The target was the 50S ribosomal protein L7Ae-like protein from Eubacteriaceae.

Target sequence: MPNGSLMKIDVETFKSSPKVIGLNQTMKKMRKDEIRFVVLAEDCDAHIAETVKEACKTHQVHCIVAGTKAEIGKACEIDRPAAVIGFLDE

Starting nanobody, numbered sequentially along the chain: QVQLQESGGGLVQAGGSLRLSCATSTHNINNYNMAWFRQAPGKEREFVAVLPRNTDITDYANSVKNRFTISRDNAKNTVYLQMNSLKPEDTAVYYCAATSSGKFNVENLGQWNWGQGTQVTVSS

Computed backbone of the complex, before any changes:
């Protein structure tokens, strides 16, 4: 089984955790110290991935690279791929 | 503070397997981000694996990917580290770690609550 990837996309598990979807909302919440950790798609645009990883370092937030944009979008129940998920500190 | 107790360490031949356990009787581990770290003699304590609270998402240090698996058994209030294909360079004291803090950072060792550690020794 792949380590460091979502072992299965469990829509109920992923759905039950408070989160924001997308680069802009994740960065906004991170600056307010509201992000627990970030999931970043394996196939994320390199520029976006570097931006997220640097922000995570600055704010001392763990960044997990796991899943494709398509898998993440499906887990979040939206009509499009998603590259960045910020799990909220609640 | 959560009190963590590791078990399952020991001596094993290279290529072998061990399963480490981390339990607490004081708190519900589901409310914690749970992690494993390790420390070889003369080296800094380093990240091995993490399981954020309330998720099935896991992450691993590159050196252990595809060989180690972190998991949680809610019924036993226990976190495991299954270690397969062990190598001599895996020899270290393994520490279970927990934090209920909002955000977490596996490079910030001060935010974690630590168990006592369990020795794993992998011989050639």
């Amino acid at each position: 089984m792949p380590n460091g990837s979502l072992m299965k996309i469990d829509v109920e598990t992923f759905k039950s955790s408070p989160k924001v979807i997308g680069l802009n909302q994740t960065m906004k919440k991170m600056r307010k110290d509201e992000i627990r950790f970030v999931v970043l798609a394996e196939d994320c645009d390199a520029h976006i991935a570097e931006t997220v990883k640097e922000a995570c370092k600055t704010h001392q937030v763990h960044c997990i690279v796991a899943g494709t944009k398509a898998e993440i979008g499906k887990a979040c129940e939206i009509d499009r791929p998603a590259a960045v998920i910020g799990f909220l500190d609640e | 503070q959560v009190q963590l107790q590791e078990s399952g360490g020991g001596l094993v031949q290279a290529g072998g397997s061990l399963r480490l356990s981390c339990a607490t009787s004081t708190h519900n581990i589901n409310n914690y981000n749970m992690a494993w770290f390790r420390q070889a003699p003369g080296k800094e304590r380093e990240f091995v694996a993490v399981l954020p609270r309330n998720t099935d998402i896991t992450d691993y240090a590159n050196s252990v990917k595809n060989r180690f698996t972190i998991s949680r058994d809610n019924a036993k209030n226990t976190v495991y580290l299954q270690m397969n294909s062990l190598k001599p360079e895996d020899t270290a004291v393994y520490y279970c770690a927990a934090t209920s803090s909002g955000k977490f950072n596996v490079e910030n060792l001060g935010q974690w609550n630590w168990g006592q550690g369990t020795q794993v020794t992998v011989s050639s």

All structures and binding effects described here were model predictions, and experiments might show otherwise.

The first design changed the binder's Asp56 to Arg in CDR2 and Gly102 to Ala in CDR3, and was expected to enhance affinity. Asp56 had placed a negative charge near the target's Asp10, whereas arginine packed against that residue and hydrogen-bonded through its backbone to the target's Thr13. Gly102 had only grazed the target's Arg36 and Asp89, and alanine rested against Asp89. Relief of charge repulsion and closer packing were both plausible contributions, though they could not be separated. This design became the parent sequence.

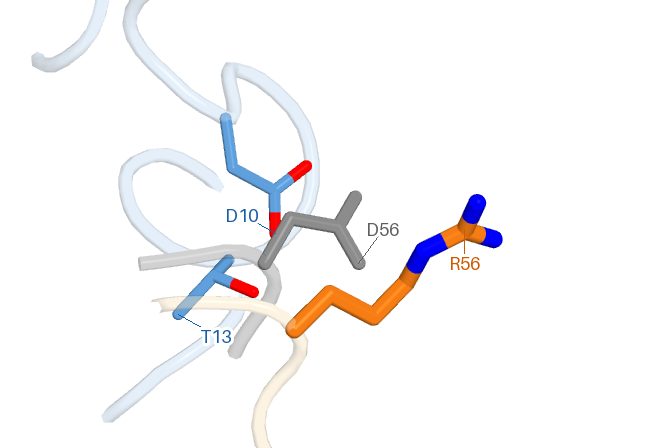
Asp56 to Arg beside the target's Asp10 and Thr13, with the old side chain in gray, the new one in orange and target residues in blue. Here and below, any dashes link polar atoms that lie close in one sampled model; the text follows the consensus of the predictions, so the two can differ.

Changing Arg53 to Ile in CDR2 was predicted to diminish binding greatly. Isoleucine kept the backbone hydrogen bond to the target's Arg36 and removed a positive charge from its vicinity, but gave up the salt bridge with the target's Asp89. That ion pair apparently mattered more than the repulsion between the arginines, and the parent sequence was kept.

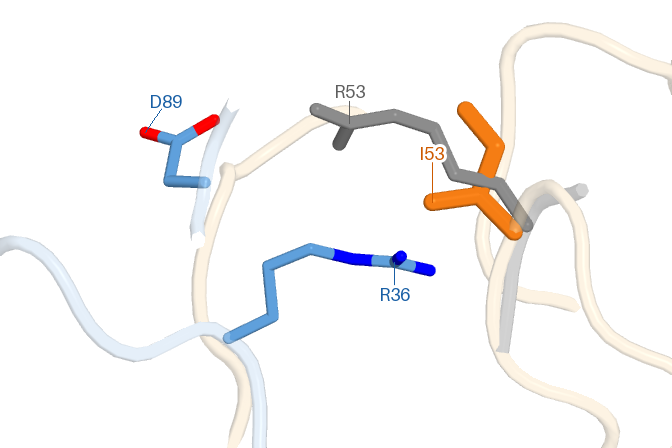
Arg53 to Ile, with the target's Arg36 and Asp89.

With Pro52 to Ala in CDR2 and Asn108 to Ala in CDR3, predicted affinity decreased sharply. Locally little changed: position 52 still lay against the target's Phe37, and position 108 still skimmed its Gln60. Elsewhere, however, the binder's Thr55 lost its packing on Phe37, Arg56 its hydrogen bond to Thr13, and Lys103 its contact with the target's Val61. Proline restricts the backbone and may have held CDR2 in shape, although the second edit could have contributed. Neither was retained.

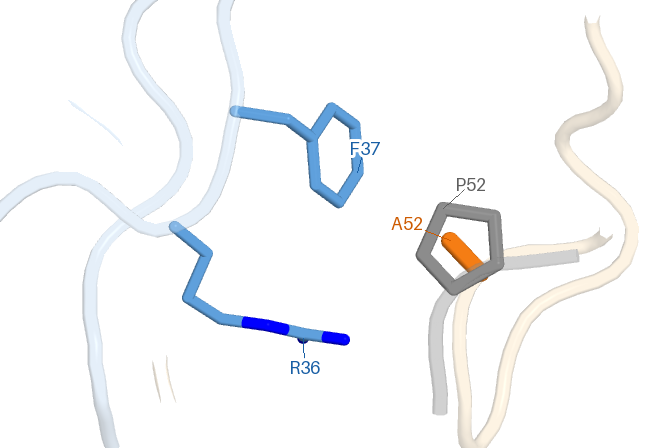
Pro52 to Ala, with the target's Arg36 and Phe37.

A design combining Ile57 to Leu in CDR2 with Phe104 to Gly in CDR3 was far inferior by the score and was set aside. Ile57 had nestled among the target's Thr13, Phe14, Phe37 and Phe87. Phe104 had lain against the target's Phe37 and His62, sharing a backbone hydrogen bond with the latter. The variant could not be placed reliably on the target, so its contacts were unknown. Leucine branches differently from isoleucine and glycine has no side chain, so either might have disturbed this largely aromatic patch.

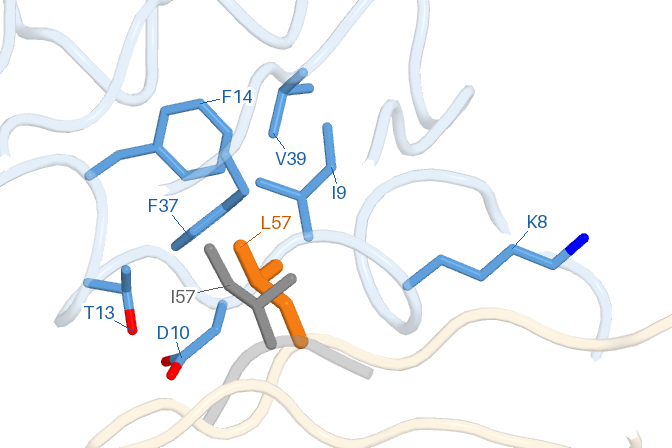
Ile57 to Leu, with target residues including Thr13, Phe14 and Phe37.

Pro52 to Ile together with Arg56 to Ser, both in CDR2, was expected to reduce affinity. Isoleucine still touched the target's Phe37, but serine made no lasting contact. The binder's Arg53 also lost its salt bridge, Thr55 left Phe37, and Ile57 left the target's Phe14. New contacts appeared between the binder's Val50, Phe104 and Glu107 and the target's His62, Gln60 and Lys57, respectively, but seemingly did not compensate for a loosened CDR2. The parent sequence stood.

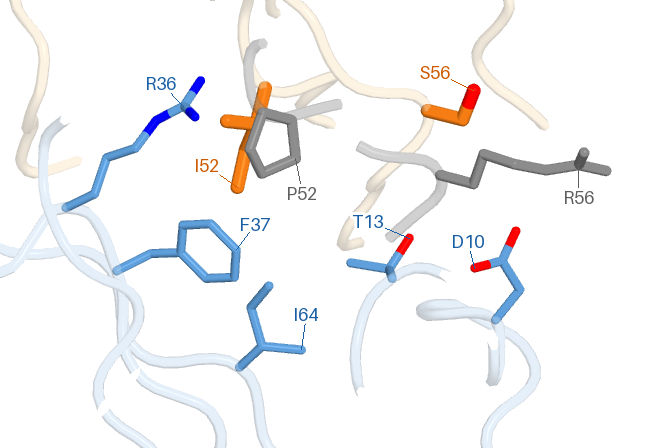
Pro52 to Ile and Arg56 to Ser, with the target's Asp10, Thr13, Arg36, Phe37 and Ile64.

Two CDR3 edits, Lys103 to Val and Asn108 to Thr, were predicted to diminish binding severely and were dropped. Lys103 had formed a salt bridge with the target's Asp33, hydrogen-bonded to the backbone of its His59, and packed against its Arg36 and Val61. Asn108 had been only marginally involved. No dependable binding mode emerged. Valine has neither the reach nor the charge of lysine, which made it the likelier cause, though it was never tested alone.

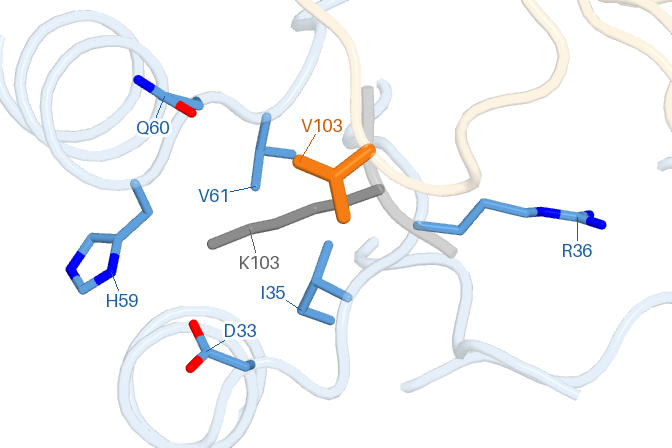
Lys103 to Val, with target residues including Asp33, Arg36, His59 and Val61.

Predicted affinity decreased steeply for the design carrying Asn33 to Arg in CDR1 and Asp59 to Tyr in CDR2. The binder's Asn33 had just brushed the target's Arg36, while Asp59 had hydrogen-bonded to the target's His62 and leaned on its Ile64. The variant's position on the target was uncertain. Arginine could have brought like charges together, and tyrosine replaced a compact hydrogen-bond acceptor with a bulky ring. Both edits were discarded.

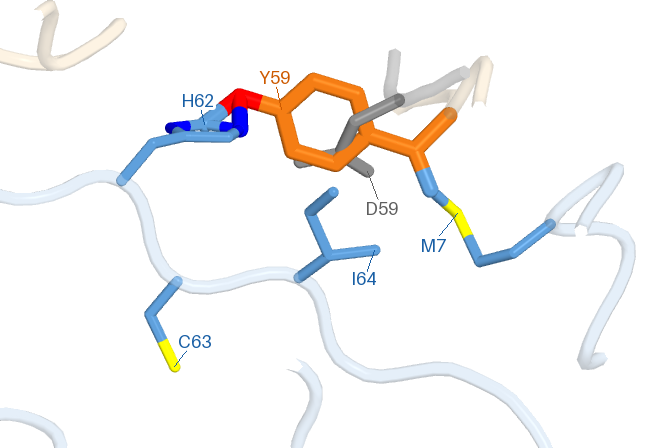
Asp59 to Tyr, with the target's Met7, His62, Cys63 and Ile64.

The CDR2 pair Arg56 to Val and Thr58 to Ser proved inferior by the score. Valine still packed on the target's Asp10, but the backbone hydrogen bond to Thr13 disappeared, as did the positive charge. Serine, like threonine, hardly reached the target's Ile64. The binder's Val50 gained a contact with the target's His62, yet the losses at position 56 probably weighed more. The parent sequence was unchanged.

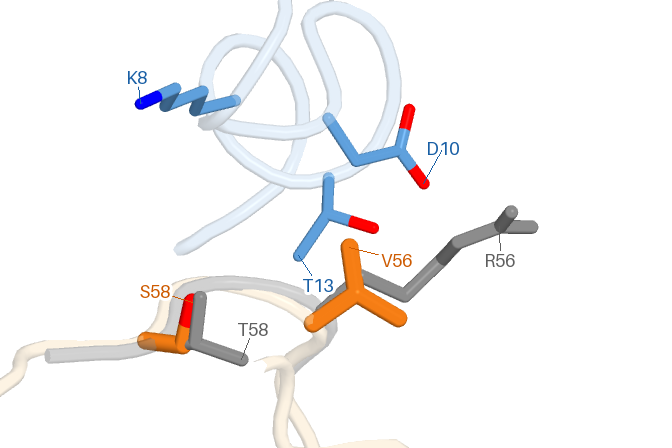
Arg56 to Val and Thr58 to Ser, with the target's Lys8, Asp10 and Thr13.

On its own, Thr55 to Gln in CDR2 was expected to reduce affinity. Threonine had fitted against the target's Thr13 and Phe37. The longer glutamine kept the Phe37 contact and reached the target's Ser17 with a hydrogen bond, but it no longer packed on Thr13, and the neighboring Arg56 lost its bond to that residue. The new polar contact seemed a poor exchange for a close fit at Thr13, and threonine stayed.

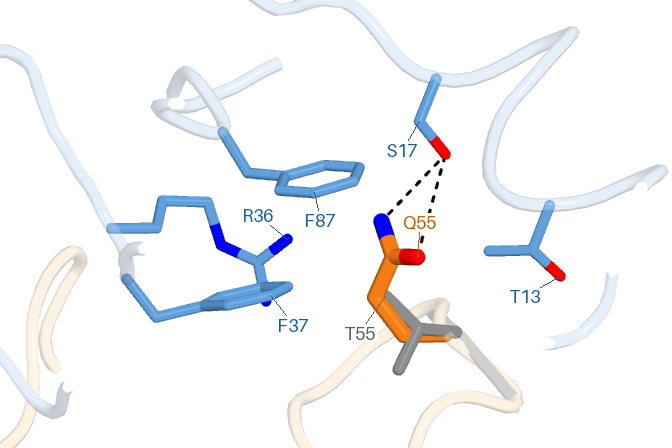
Thr55 to Gln, with the target's Thr13, Ser17, Arg36, Phe37 and Phe87.

Asp59 to Ile in CDR2, paired with Phe104 to Trp in CDR3, was predicted to diminish binding greatly. Both original residues had engaged the target's His62, and the variant yielded no trustworthy arrangement of the complex. Isoleucine could not supply aspartate's side-chain hydrogen bond, and tryptophan may have been too large for the space beside the target's Phe37. Neither edit was carried forward.

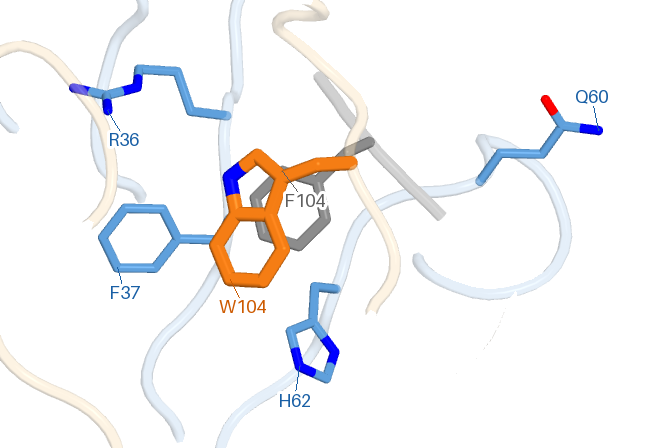
Phe104 to Trp, with the target's Arg36, Phe37, Gln60 and His62.

When Phe104 to Asp and Asn105 to Gln were made in CDR3, predicted affinity decreased drastically, and the design was rejected. Its docking was too uncertain to interpret. Aspartate would have put a charge where a nonpolar ring had met the target's Phe37 and His62. Glutamine lengthened a side chain that already packed against and hydrogen-bonded to the target's Gln60, and might have spoiled that geometry too.

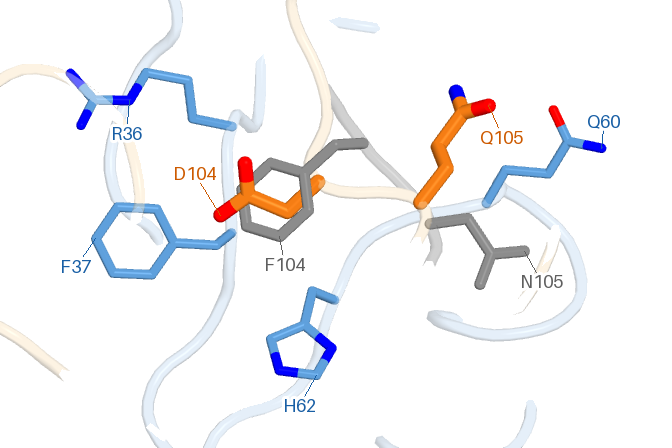
Phe104 to Asp and Asn105 to Gln, with the target's Arg36, Phe37, Gln60 and His62.

The single CDR2 edit Arg56 to Ile was inferior by the score, so arginine remained. Like valine, isoleucine touched the target's Asp10 without preserving the backbone hydrogen bond to Thr13. With no second edit involved, this suggested that packing on Asp10 was not enough, and that arginine's charge or the backbone position it supported added something.

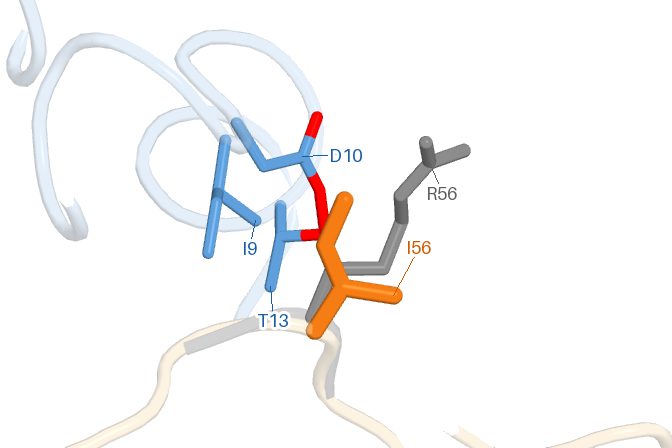
Arg56 to Ile, with the target's Ile9, Asp10 and Thr13.

Combining Asn33 to Gln in CDR1 with Val106 to His in CDR3 was expected to reduce affinity substantially. The binder's Asn33 had been peripheral, whereas Val106 had offered a small nonpolar surface to the target's His62. A larger, more polar ring might have crowded that site, but without a credible model of the complex the cause remained open. The parent sequence was retained.

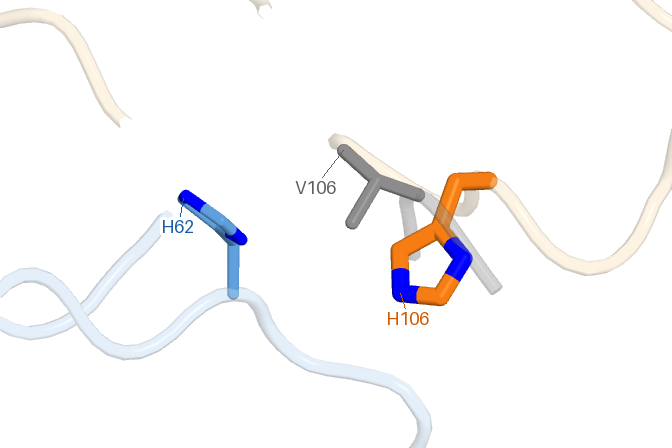
Val106 to His, with the target's His62.

Asp59 to Thr, made alone in CDR2, was far inferior by the score and was not adopted. This variant also lacked a well-defined binding mode. Together with the tyrosine and isoleucine designs, it suggested that the target's His62 needed the carboxylate as its hydrogen-bond partner, since even a small polar substitute did not serve.

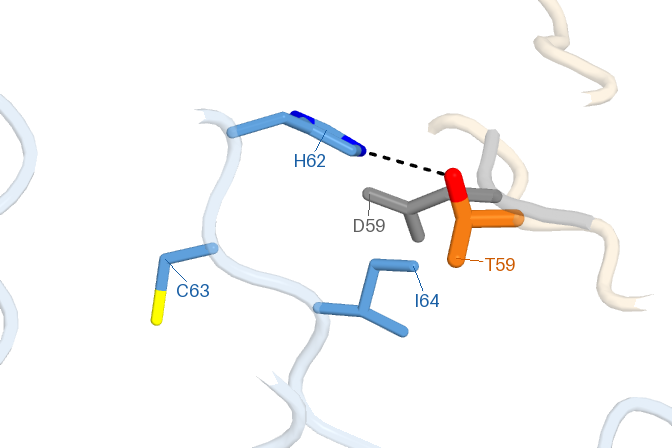
Asp59 to Thr, with the target's His62, Cys63 and Ile64.

Changing Phe104 to Met in CDR3 was predicted to boost binding. Methionine preserved the packing on the target's Phe37 and His62 and the backbone bond to His62, and added a backbone-to-backbone hydrogen bond with the target's Arg36. Packing against Arg36 passed from the binder's Lys103 to its Arg53. A flexible nonpolar side chain may have let the main chain settle more favorably while still filling the site, which glycine, aspartate and tryptophan seemed less able to do. This design became the parent sequence.

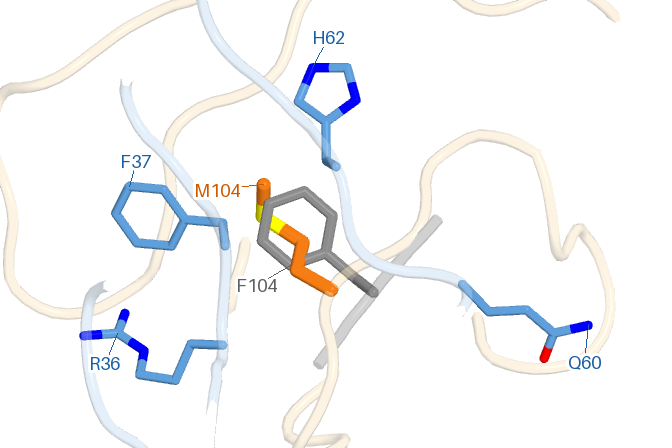
Phe104 to Met, with the target's Arg36, Phe37, Gln60 and His62.

With Asn54 to Asp in CDR2 and Thr99 to Ser in CDR3, predicted affinity increased, and both edits were kept. Position 54 only grazed the target's Ser17 before and after, and position 99 had no persistent target contact in either form. The contacts did not explain the gain.

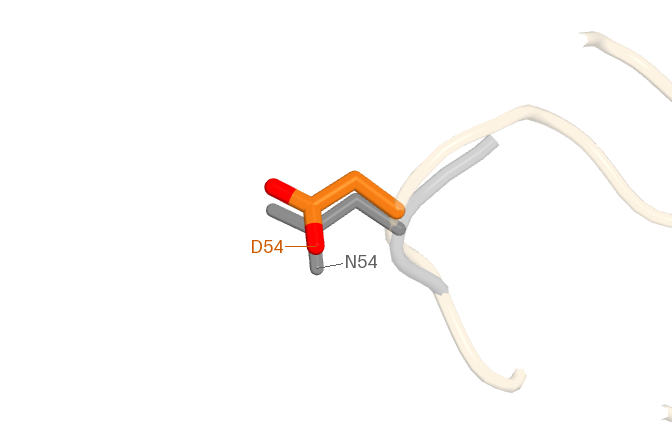
Asn54 to Asp, with no target residue close enough to be drawn.

This design was the best overall and far superior to the start by the score, with a confidently predicted interface in which Arg56 formed a salt bridge with the target's Asp10. It carried Asn54 to Asp, Asp56 to Arg, Thr99 to Ser, Gly102 to Ala and Phe104 to Met.

Final sequence: QVQLQESGGGLVQAGGSLRLSCATSTHNINNYNMAWFRQAPGKEREFVAVLPRDTRITDYANSVKNRFTISRDNAKNTVYLQMNSLKPEDTAVYYCAASSSAKMNVENLGQWNWGQGTQVTVSS

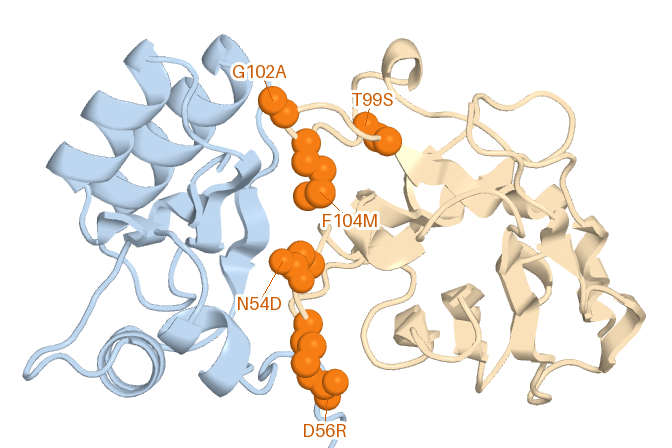
The whole final complex, with the target in pale blue, the binder in pale orange and side chains that differ from the start as orange spheres.

The predictions favored a binder that covered the target's Phe37 and neighboring residues with closely fitting side chains: Pro52, a compact Thr55, a branched Ile57 and a flexible, nonpolar Met104 whose backbone bonded to the target's Arg36 and His62. That histidine was best served by a carboxylate at binder position 59, with Val106 packed alongside. Long, positive side chains at binder positions 53, 56 and 103 matched the target's Asp89, Asp10 and Asp33, respectively. Support was clearest for positions 53, 55, 56, 59 and 104, each of which was edited alone.

The predictions argued against replacing those positive residues with aliphatic ones, giving up Asp59, or lengthening Thr55 at the expense of contact with the target's Thr13. On the weaker evidence of paired edits, they also disfavored replacing Pro52, Ile57 or Val106, and putting a very small, charged or oversized residue at position 104.